Design review of a nanobody against Clostridium perfringens ribosomal protein uL29

The starting design was a 126-residue nanobody (VHH), modelled with all three CDR loops against a helical face of the large ribosomal subunit protein uL29 from Clostridium perfringens. Every structure and binding effect described here was computed, not measured. Residues are numbered sequentially along each chain, not by an antibody scheme.

Target: MKARELKELRTSNPQDLIKKLGDLKAELFNLRFQLATGQLENPMRIREVKKSIAQIKTIIREEELKIEQ

Starting design: EVQLVESGGGLVQPGGSLRLSCAASGRTFSIDSMAWYRQAPGKGRELVAGIFINGSTNYADSVKGRFTISRDNAKNTLYLQMNSLRPEDTAVYYCVARDWSSDSVDFRDPDAFAYWGQGTLVTVSS

Backbone model:
């Protein structure tokens, strides 16, 4: 995900972040199915989606730490 | 913490229908996917159907076309509509959930689900 998009996500409420994360997880599931059946045209998309998932998880954890302070 | 409570199980004849419900409570905003698992007598737990928070679904081959999973996020309730029931569908049915922190997108890994209900018995018999 681009740095600008990540900065905008940091201002999102937790429910929107979890929704976005869920959409990416559903996409990753479908991409893995496409890979297993030989239908995946862009293998780099799997790496991109995994990176975006990790980035959003980091944002959620950071927001949880701020609330606990 | 999330608590899951299933309901709707019972005795039904082959070819009949049942609708299972699962009420979720607690930190329900953190749940990103839910599923139904079942365990027949003497067998392991197996996936029946799973659903992501965005509505995308996955079904075991044995139930495709007969069962429909759905989720009402406003009511924090998961459903399983079971039609054309067969004796081999006899099992204890479990509602399961995992939250956003899970690394898994695979519904077929029961260890990826941190939250399990107590189960509801479905018996399909003449």
């Amino acid at each position: 995900m681009k740095a600008r998009e990540l900065k905008e996500l940091r201002t999102s409420n937790p429910q929107d972040l979890i929704k976005k994360l869920g959409d990416l997880k559903a996409e990753l599931f479908n991409l893995r199915f496409q890979l297993a059946t030989g239908q995946l045209e862009n293998p780099m998309r799997i790496r991109e989606v995994k990176k975006s998932i990790a980035q959003i998880k980091t944002i959620i954890r950071e927001e949880e730490l701020k609330i606990e302070q | 913490e999330v608590q899951l409570v299933e309901s709707g199980g019972g005795l039904v004849q082959p070819g009949g229908s049942l609708r299972l419900s699962c009420a979720a409570s607690g930190r329900t905003f953190s749940i990103d996917s839910m599923a139904w698992y079942r365990q027949a007598p003497g067998k392991g737990r197996e996936l029946v159907a799973g659903i992501f928070i965005n509505g995308s679904t996955n079904y075991a081959d044995s139930v495709k076309g007969r069962f429909t999973i759905s989720r009402d996020n406003a009511k924090n309730t998961l459903y399983l509509q079971m039609n054309s029931l067969r004796p081999e569908d006899t099992a204890v049915y479990y509602c399961v959930a995992r939250d956003w922190s899970s690394d898994s997108v695979d519904f077929r890994d029961p260890d990826a689900f941190a939250y399990w209900g107590q189960g509801t018995l479905v018996t399909v018999s003449s």

In CDR3, Trp100 lay against the target's Ile18, Leu21, Lys57, Ile60 and Arg61, Val105 met its Lys25, Leu28 and Phe29, and Asp103 paired with its Lys57. CDR2 covered target Gly22, Lys25, Ala26 and Phe29. In CDR1, Asp32 formed a salt bridge with target Lys25, and the binder's own Phe29 rested on target Ile18.

1. Ser102→Asn changed a CDR3 residue with backbone hydrogen bonds to target Lys25 and Lys57. Predicted binding was about the same, and the starting design remained the parent. Asn102 kept only the bond to Lys25, while binder Phe29 picked up target Gln15, so the lost bond may have been minor or offset.

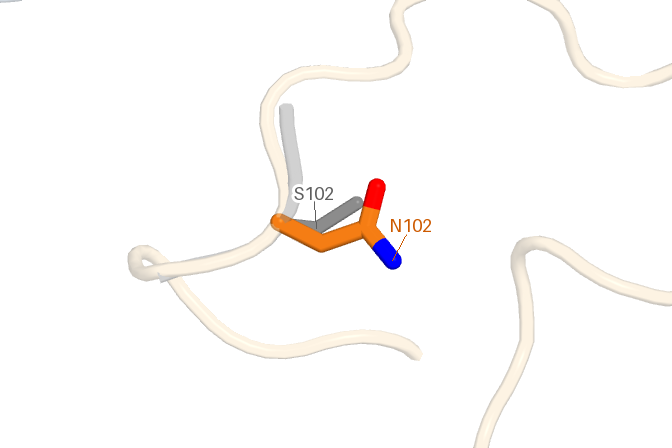
Ser102→Asn, with the old side chain gray and the new one orange; target residues, blue in close-ups, are too distant to appear here. In every panel, a dashed line is a polar contact in that particular model; the text goes by what most predictions agree on, which may be fewer bonds.

2. Ser30→Arg replaced a CDR1 serine that only grazed target Ile18. The modelled interface improved, and this variant became the parent. Arg30 formed a salt bridge with target Glu64, suggesting that the long, positive side chain reached a partner that serine could not.

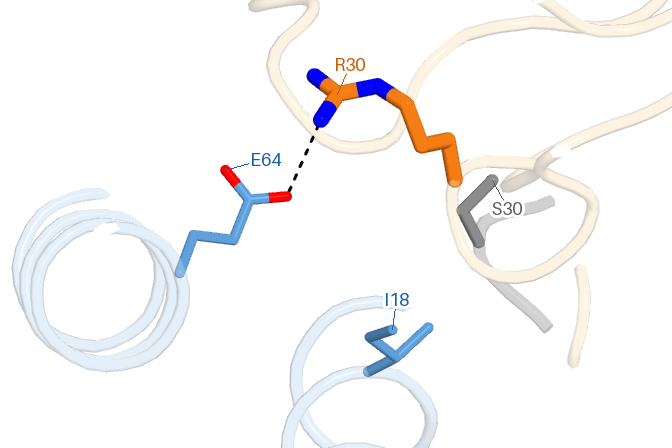
Ser30→Arg with target Ile18 and Glu64.

3. Asp106→Ser removed a CDR3 charge that had no stable contact with the target. By the model, the variant was about as likely to bind as the parent, and it was not kept. Ser106 also found no partner. Binder Arg27 gained salt bridges with target Glu64 and Glu68, without evident benefit.

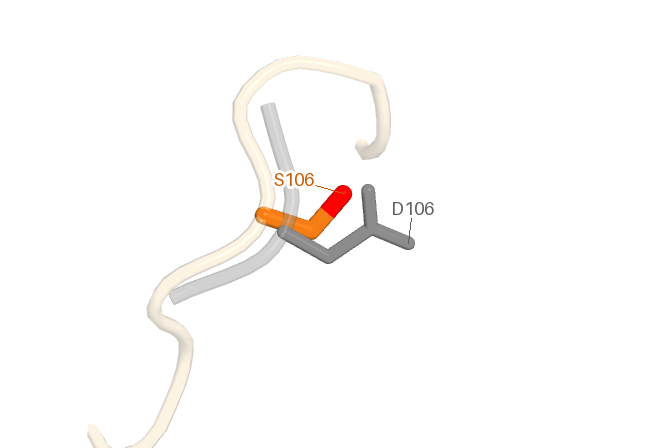
Asp106→Ser, with no target residue near enough to show.

4. Asn58→Gly removed a CDR2 side chain that rested on target Phe29. Predicted binding hardly changed, and the parent stayed. Gly58 lost that contact, while binder Asn54 settled against target Asp23. The original contact probably contributed little, or the new one compensated.

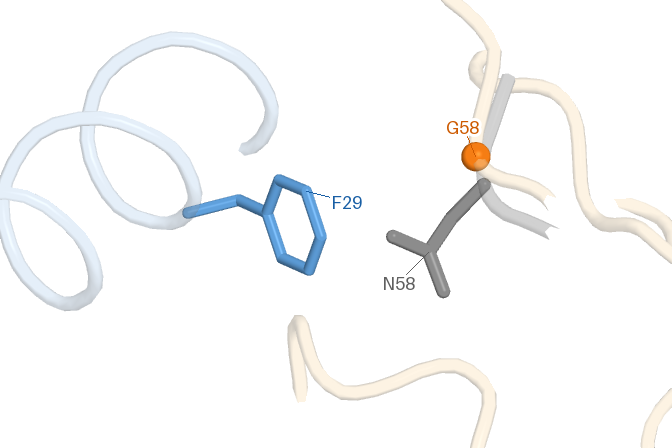
Asn58→Gly with target Phe29.

5. Phe52→Glu put an acid in place of the CDR2 ring covering target Lys25, Ala26 and Phe29. The variant was predicted to bind worse and was dropped. Glu52 held no lasting contact and binder Ile53 left target Gly22, although binder Arg27 reached target Glu64 and Gln69. A carboxylate was probably a poor match for this largely nonpolar patch, despite the nearby lysine.

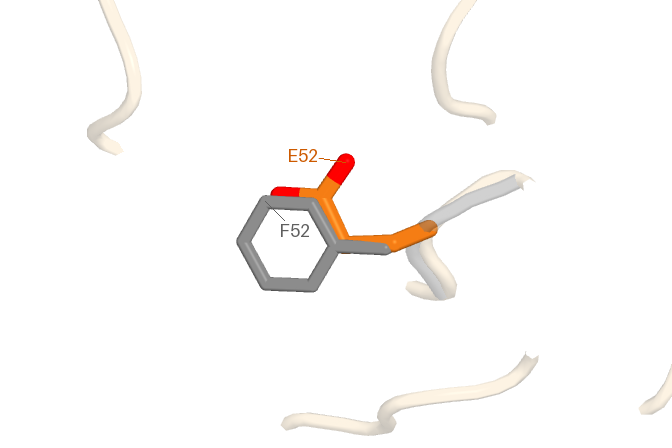
Phe52→Glu, with the old binder laid onto the new pose and no target residue close enough to draw.

6. Val105→Trp enlarged the CDR3 residue seated against target Lys25, Leu28 and Phe29. The modelled interface deteriorated sharply, so valine stayed. Trp105 lay on target Phe29 and Arg32 instead, apparently too bulky for the original seat. Binder Arg98 also came near target Lys25, a potentially repulsive pairing, while Trp100 gained a hydrogen bond to target Glu64.

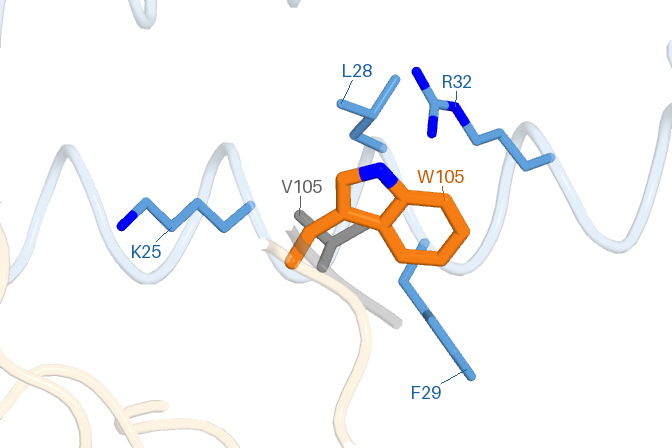
Val105→Trp with target Lys25, Leu28, Phe29 and Arg32.

7. Val105→Gly took the same side chain away from target Lys25, Leu28 and Phe29. The replacement was predicted to weaken binding greatly and was discarded. Gly105 merely brushed target Phe29. Together with the tryptophan result, this suggested a site that needed filling with a compact hydrophobic group.

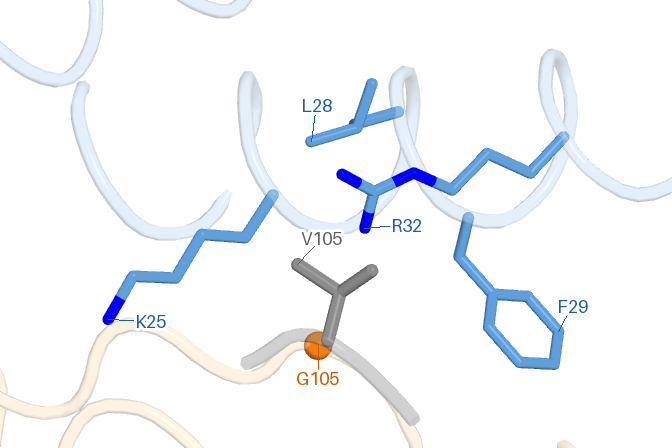
Val105→Gly with target Lys25, Leu28, Phe29 and Arg32.

8. Asn54→Lys altered a CDR2 residue in faint contact with target Lys19, Asp23 and Ala26. By the model, this variant was far less likely to bind, and the parent stood. Yet Lys54 lay against target Asp23 and formed a salt bridge with it, and binder Trp100 hydrogen-bonded to target Glu64. These contacts did not explain the loss.

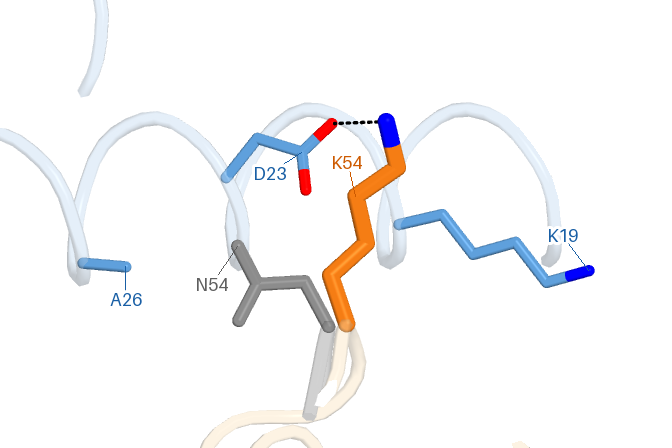
Asn54→Lys with target Lys19, Asp23 and Ala26.

9. Phe52→Met exchanged the ring on target Lys25, Ala26 and Phe29 for a flexible nonpolar chain. The variant was predicted to bind far worse and was set aside. Met52 only skimmed target Gly22 and Ala26. Binder Ile53, Ser101 and Val105 each lost a contact, although Arg27 engaged target Glu64 and Glu68. Hydrophobicity alone seemed insufficient, and the flat ring may have helped seat both CDR2 and CDR3.

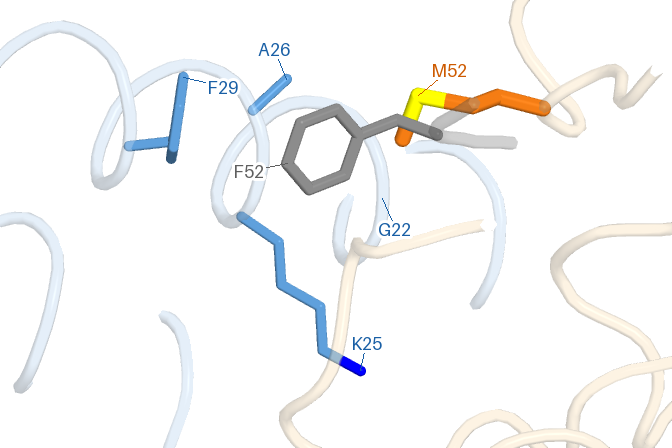
Phe52→Met with target Gly22, Lys25, Ala26 and Phe29.

10. Phe29→Val shrank a binder CDR1 residue that, in this parent, lightly touched target Ile18. The modelled interface was about as good as before, and the replacement was not carried forward. Val29 met target Pro14 and Gln15, while binder Arg27, Asn54 and Trp100 gained contacts and Ile53 lost one. The position appeared to tolerate a smaller hydrophobic residue.

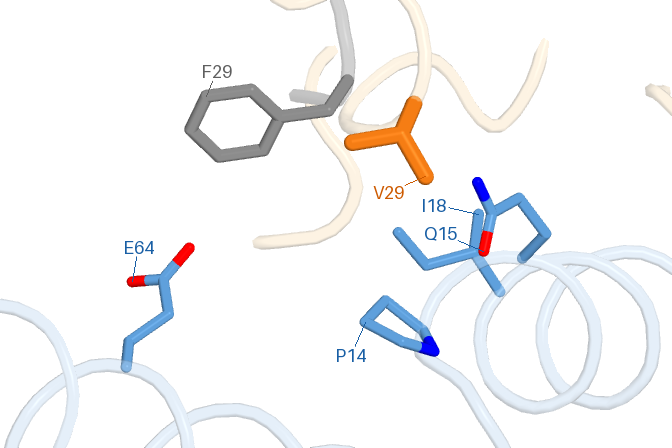
Binder Phe29→Val with target Pro14, Gln15, Ile18 and Glu64.

11. Arg27→Asn neutralized a CDR1 residue with no consistent target partner. This was predicted to weaken binding slightly, so arginine remained. Asn27 was likewise unengaged, while binder Phe29 settled on target Ile18 and Trp100 bonded to target Glu64. The contacts offered no clear cause, though a loose attraction to target Glu64 and Glu68 may have been lost.

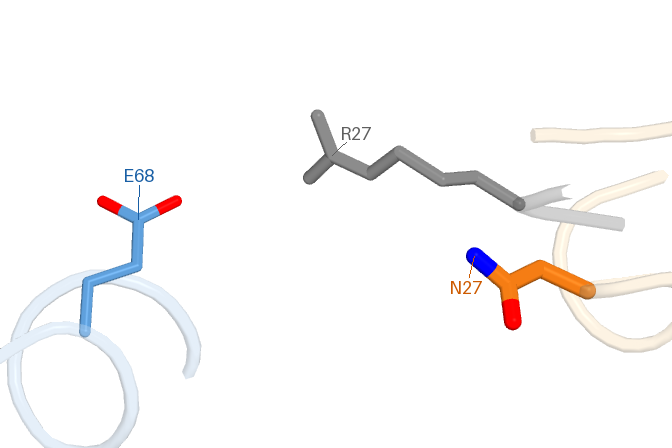
Arg27→Asn with target Glu68.

12. Asp99→Trp placed a large ring at a CDR3 position that just reached target Lys25. The modelled interface deteriorated, and the parent was retained. Trp99 touched that lysine no more firmly. Elsewhere, binder Phe29 and Arg30 gained contact with target Ile18, and Trp100 with target Glu64. Those gains left the result unexplained; the added bulk may have strained the loop.

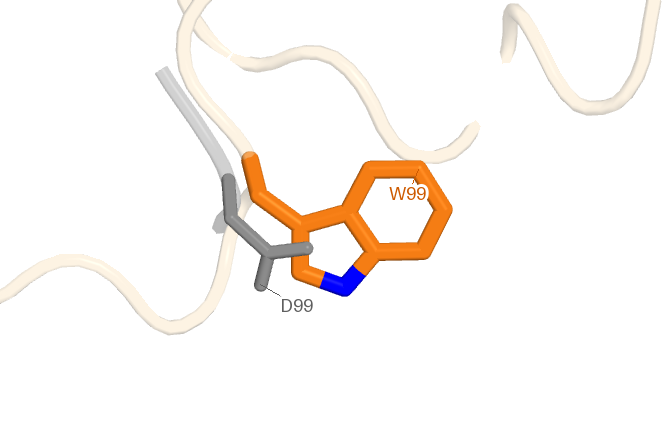
Asp99→Trp, with no target residue within drawing range.

13. Asp32→Glu lengthened the CDR1 acid that lay against target Lys25 and formed a salt bridge with it. The variant was predicted to bind better and became the parent, with Arg30 retained. Glu32 spread across target Ile18, Gly22 and Lys25, though the salt bridge was no longer seen. The extra methylene probably helped through broader packing along the helix.

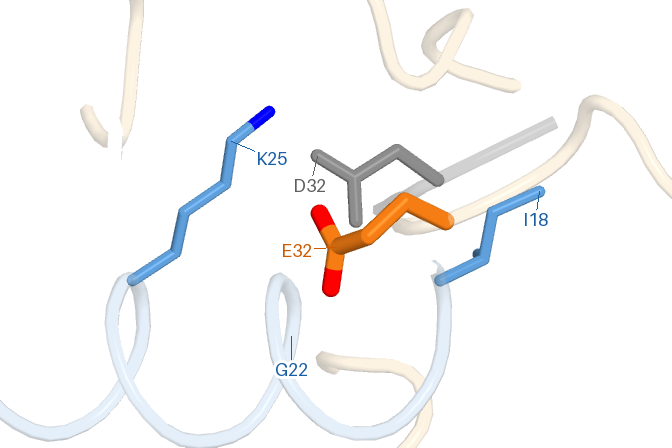
Asp32→Glu with target Ile18, Gly22 and Lys25.

14. Asp99→Ser put a small, neutral residue where aspartate grazed target Lys25. By the model, the variant was slightly more likely to bind, and it became the parent. Serine's contact with the lysine was equally marginal, so the contacts gave no explanation. Given the tryptophan result, a small polar side chain may simply have suited the loop.

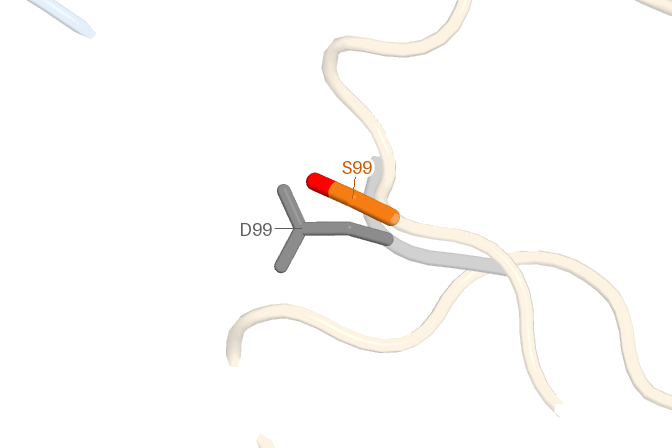
Asp99→Ser, with no target residue close enough to appear.

15. Phe52→Trp enlarged the ring lying on target Lys25, Ala26 and Phe29. The replacement was predicted to weaken binding greatly and was not adopted. Trp52 kept target Ala26 and Phe29 but lost Lys25. Binder Glu32 left target Ile18 and formed a salt bridge with Lys25, and Arg30 formed one with target Glu68. With glutamate and methionine also disfavored, the site appeared to select for phenylalanine's size and shape.

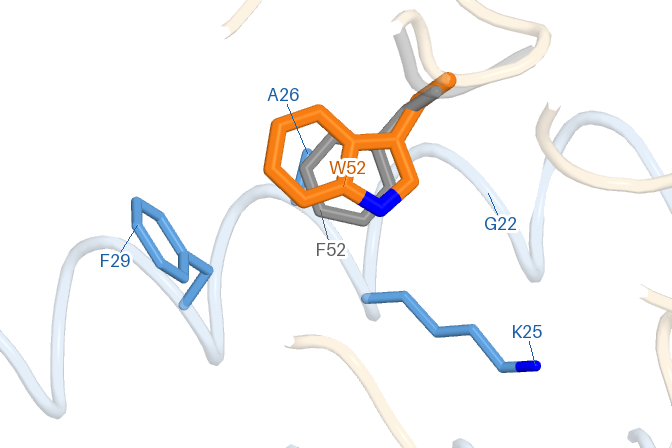
Phe52→Trp with target Gly22, Lys25, Ala26 and Phe29.

The best design was variant 14, carrying Ser30→Arg + Asp32→Glu + Asp99→Ser. It was predicted to bind far better than the starting design, and its interface was modelled with moderate confidence.

Final design: EVQLVESGGGLVQPGGSLRLSCAASGRTFRIESMAWYRQAPGKGRELVAGIFINGSTNYADSVKGRFTISRDNAKNTLYLQMNSLRPEDTAVYYCVARSWSSDSVDFRDPDAFAYWGQGTLVTVSS

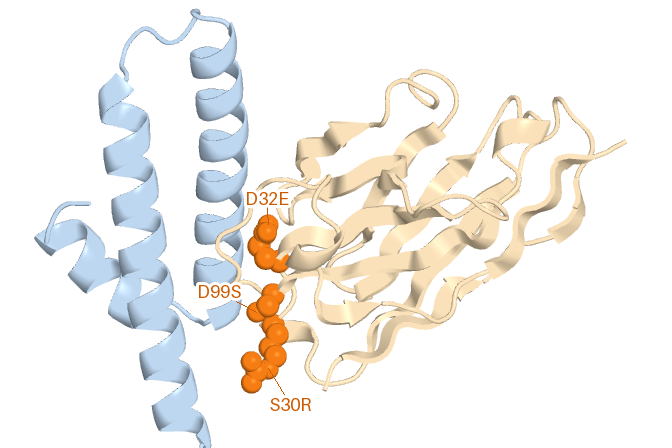
The final complex, with the target pale blue, the binder pale orange and the side chains that differ from the start as orange spheres.

The predictions favored a binder with closely fitted nonpolar side chains around target Lys25 and Phe29: phenylalanine at binder position 52 and compact valine at 105. Binder Trp100 kept its broad contact with target Ile18, Leu21, Lys57, Ile60 and Arg61, and Asp103 its salt bridge with target Lys57, but neither was tested by replacement.

Around that core, the model preferred glutamate at binder position 32, arginine at 30 and, slightly, serine at 99 and arginine at 27. Arg30 probably suited the acidic surface around target Glu64, although its salt bridge was not among the final design's contacts. Binder positions 29, 58, 102 and 106 each tolerated the one replacement tried. The predictions argued against replacing the binder's Phe52, greatly enlarging or removing its Val105 side chain, adding bulk at 99, or placing lysine at 54, even though that lysine made a new salt bridge.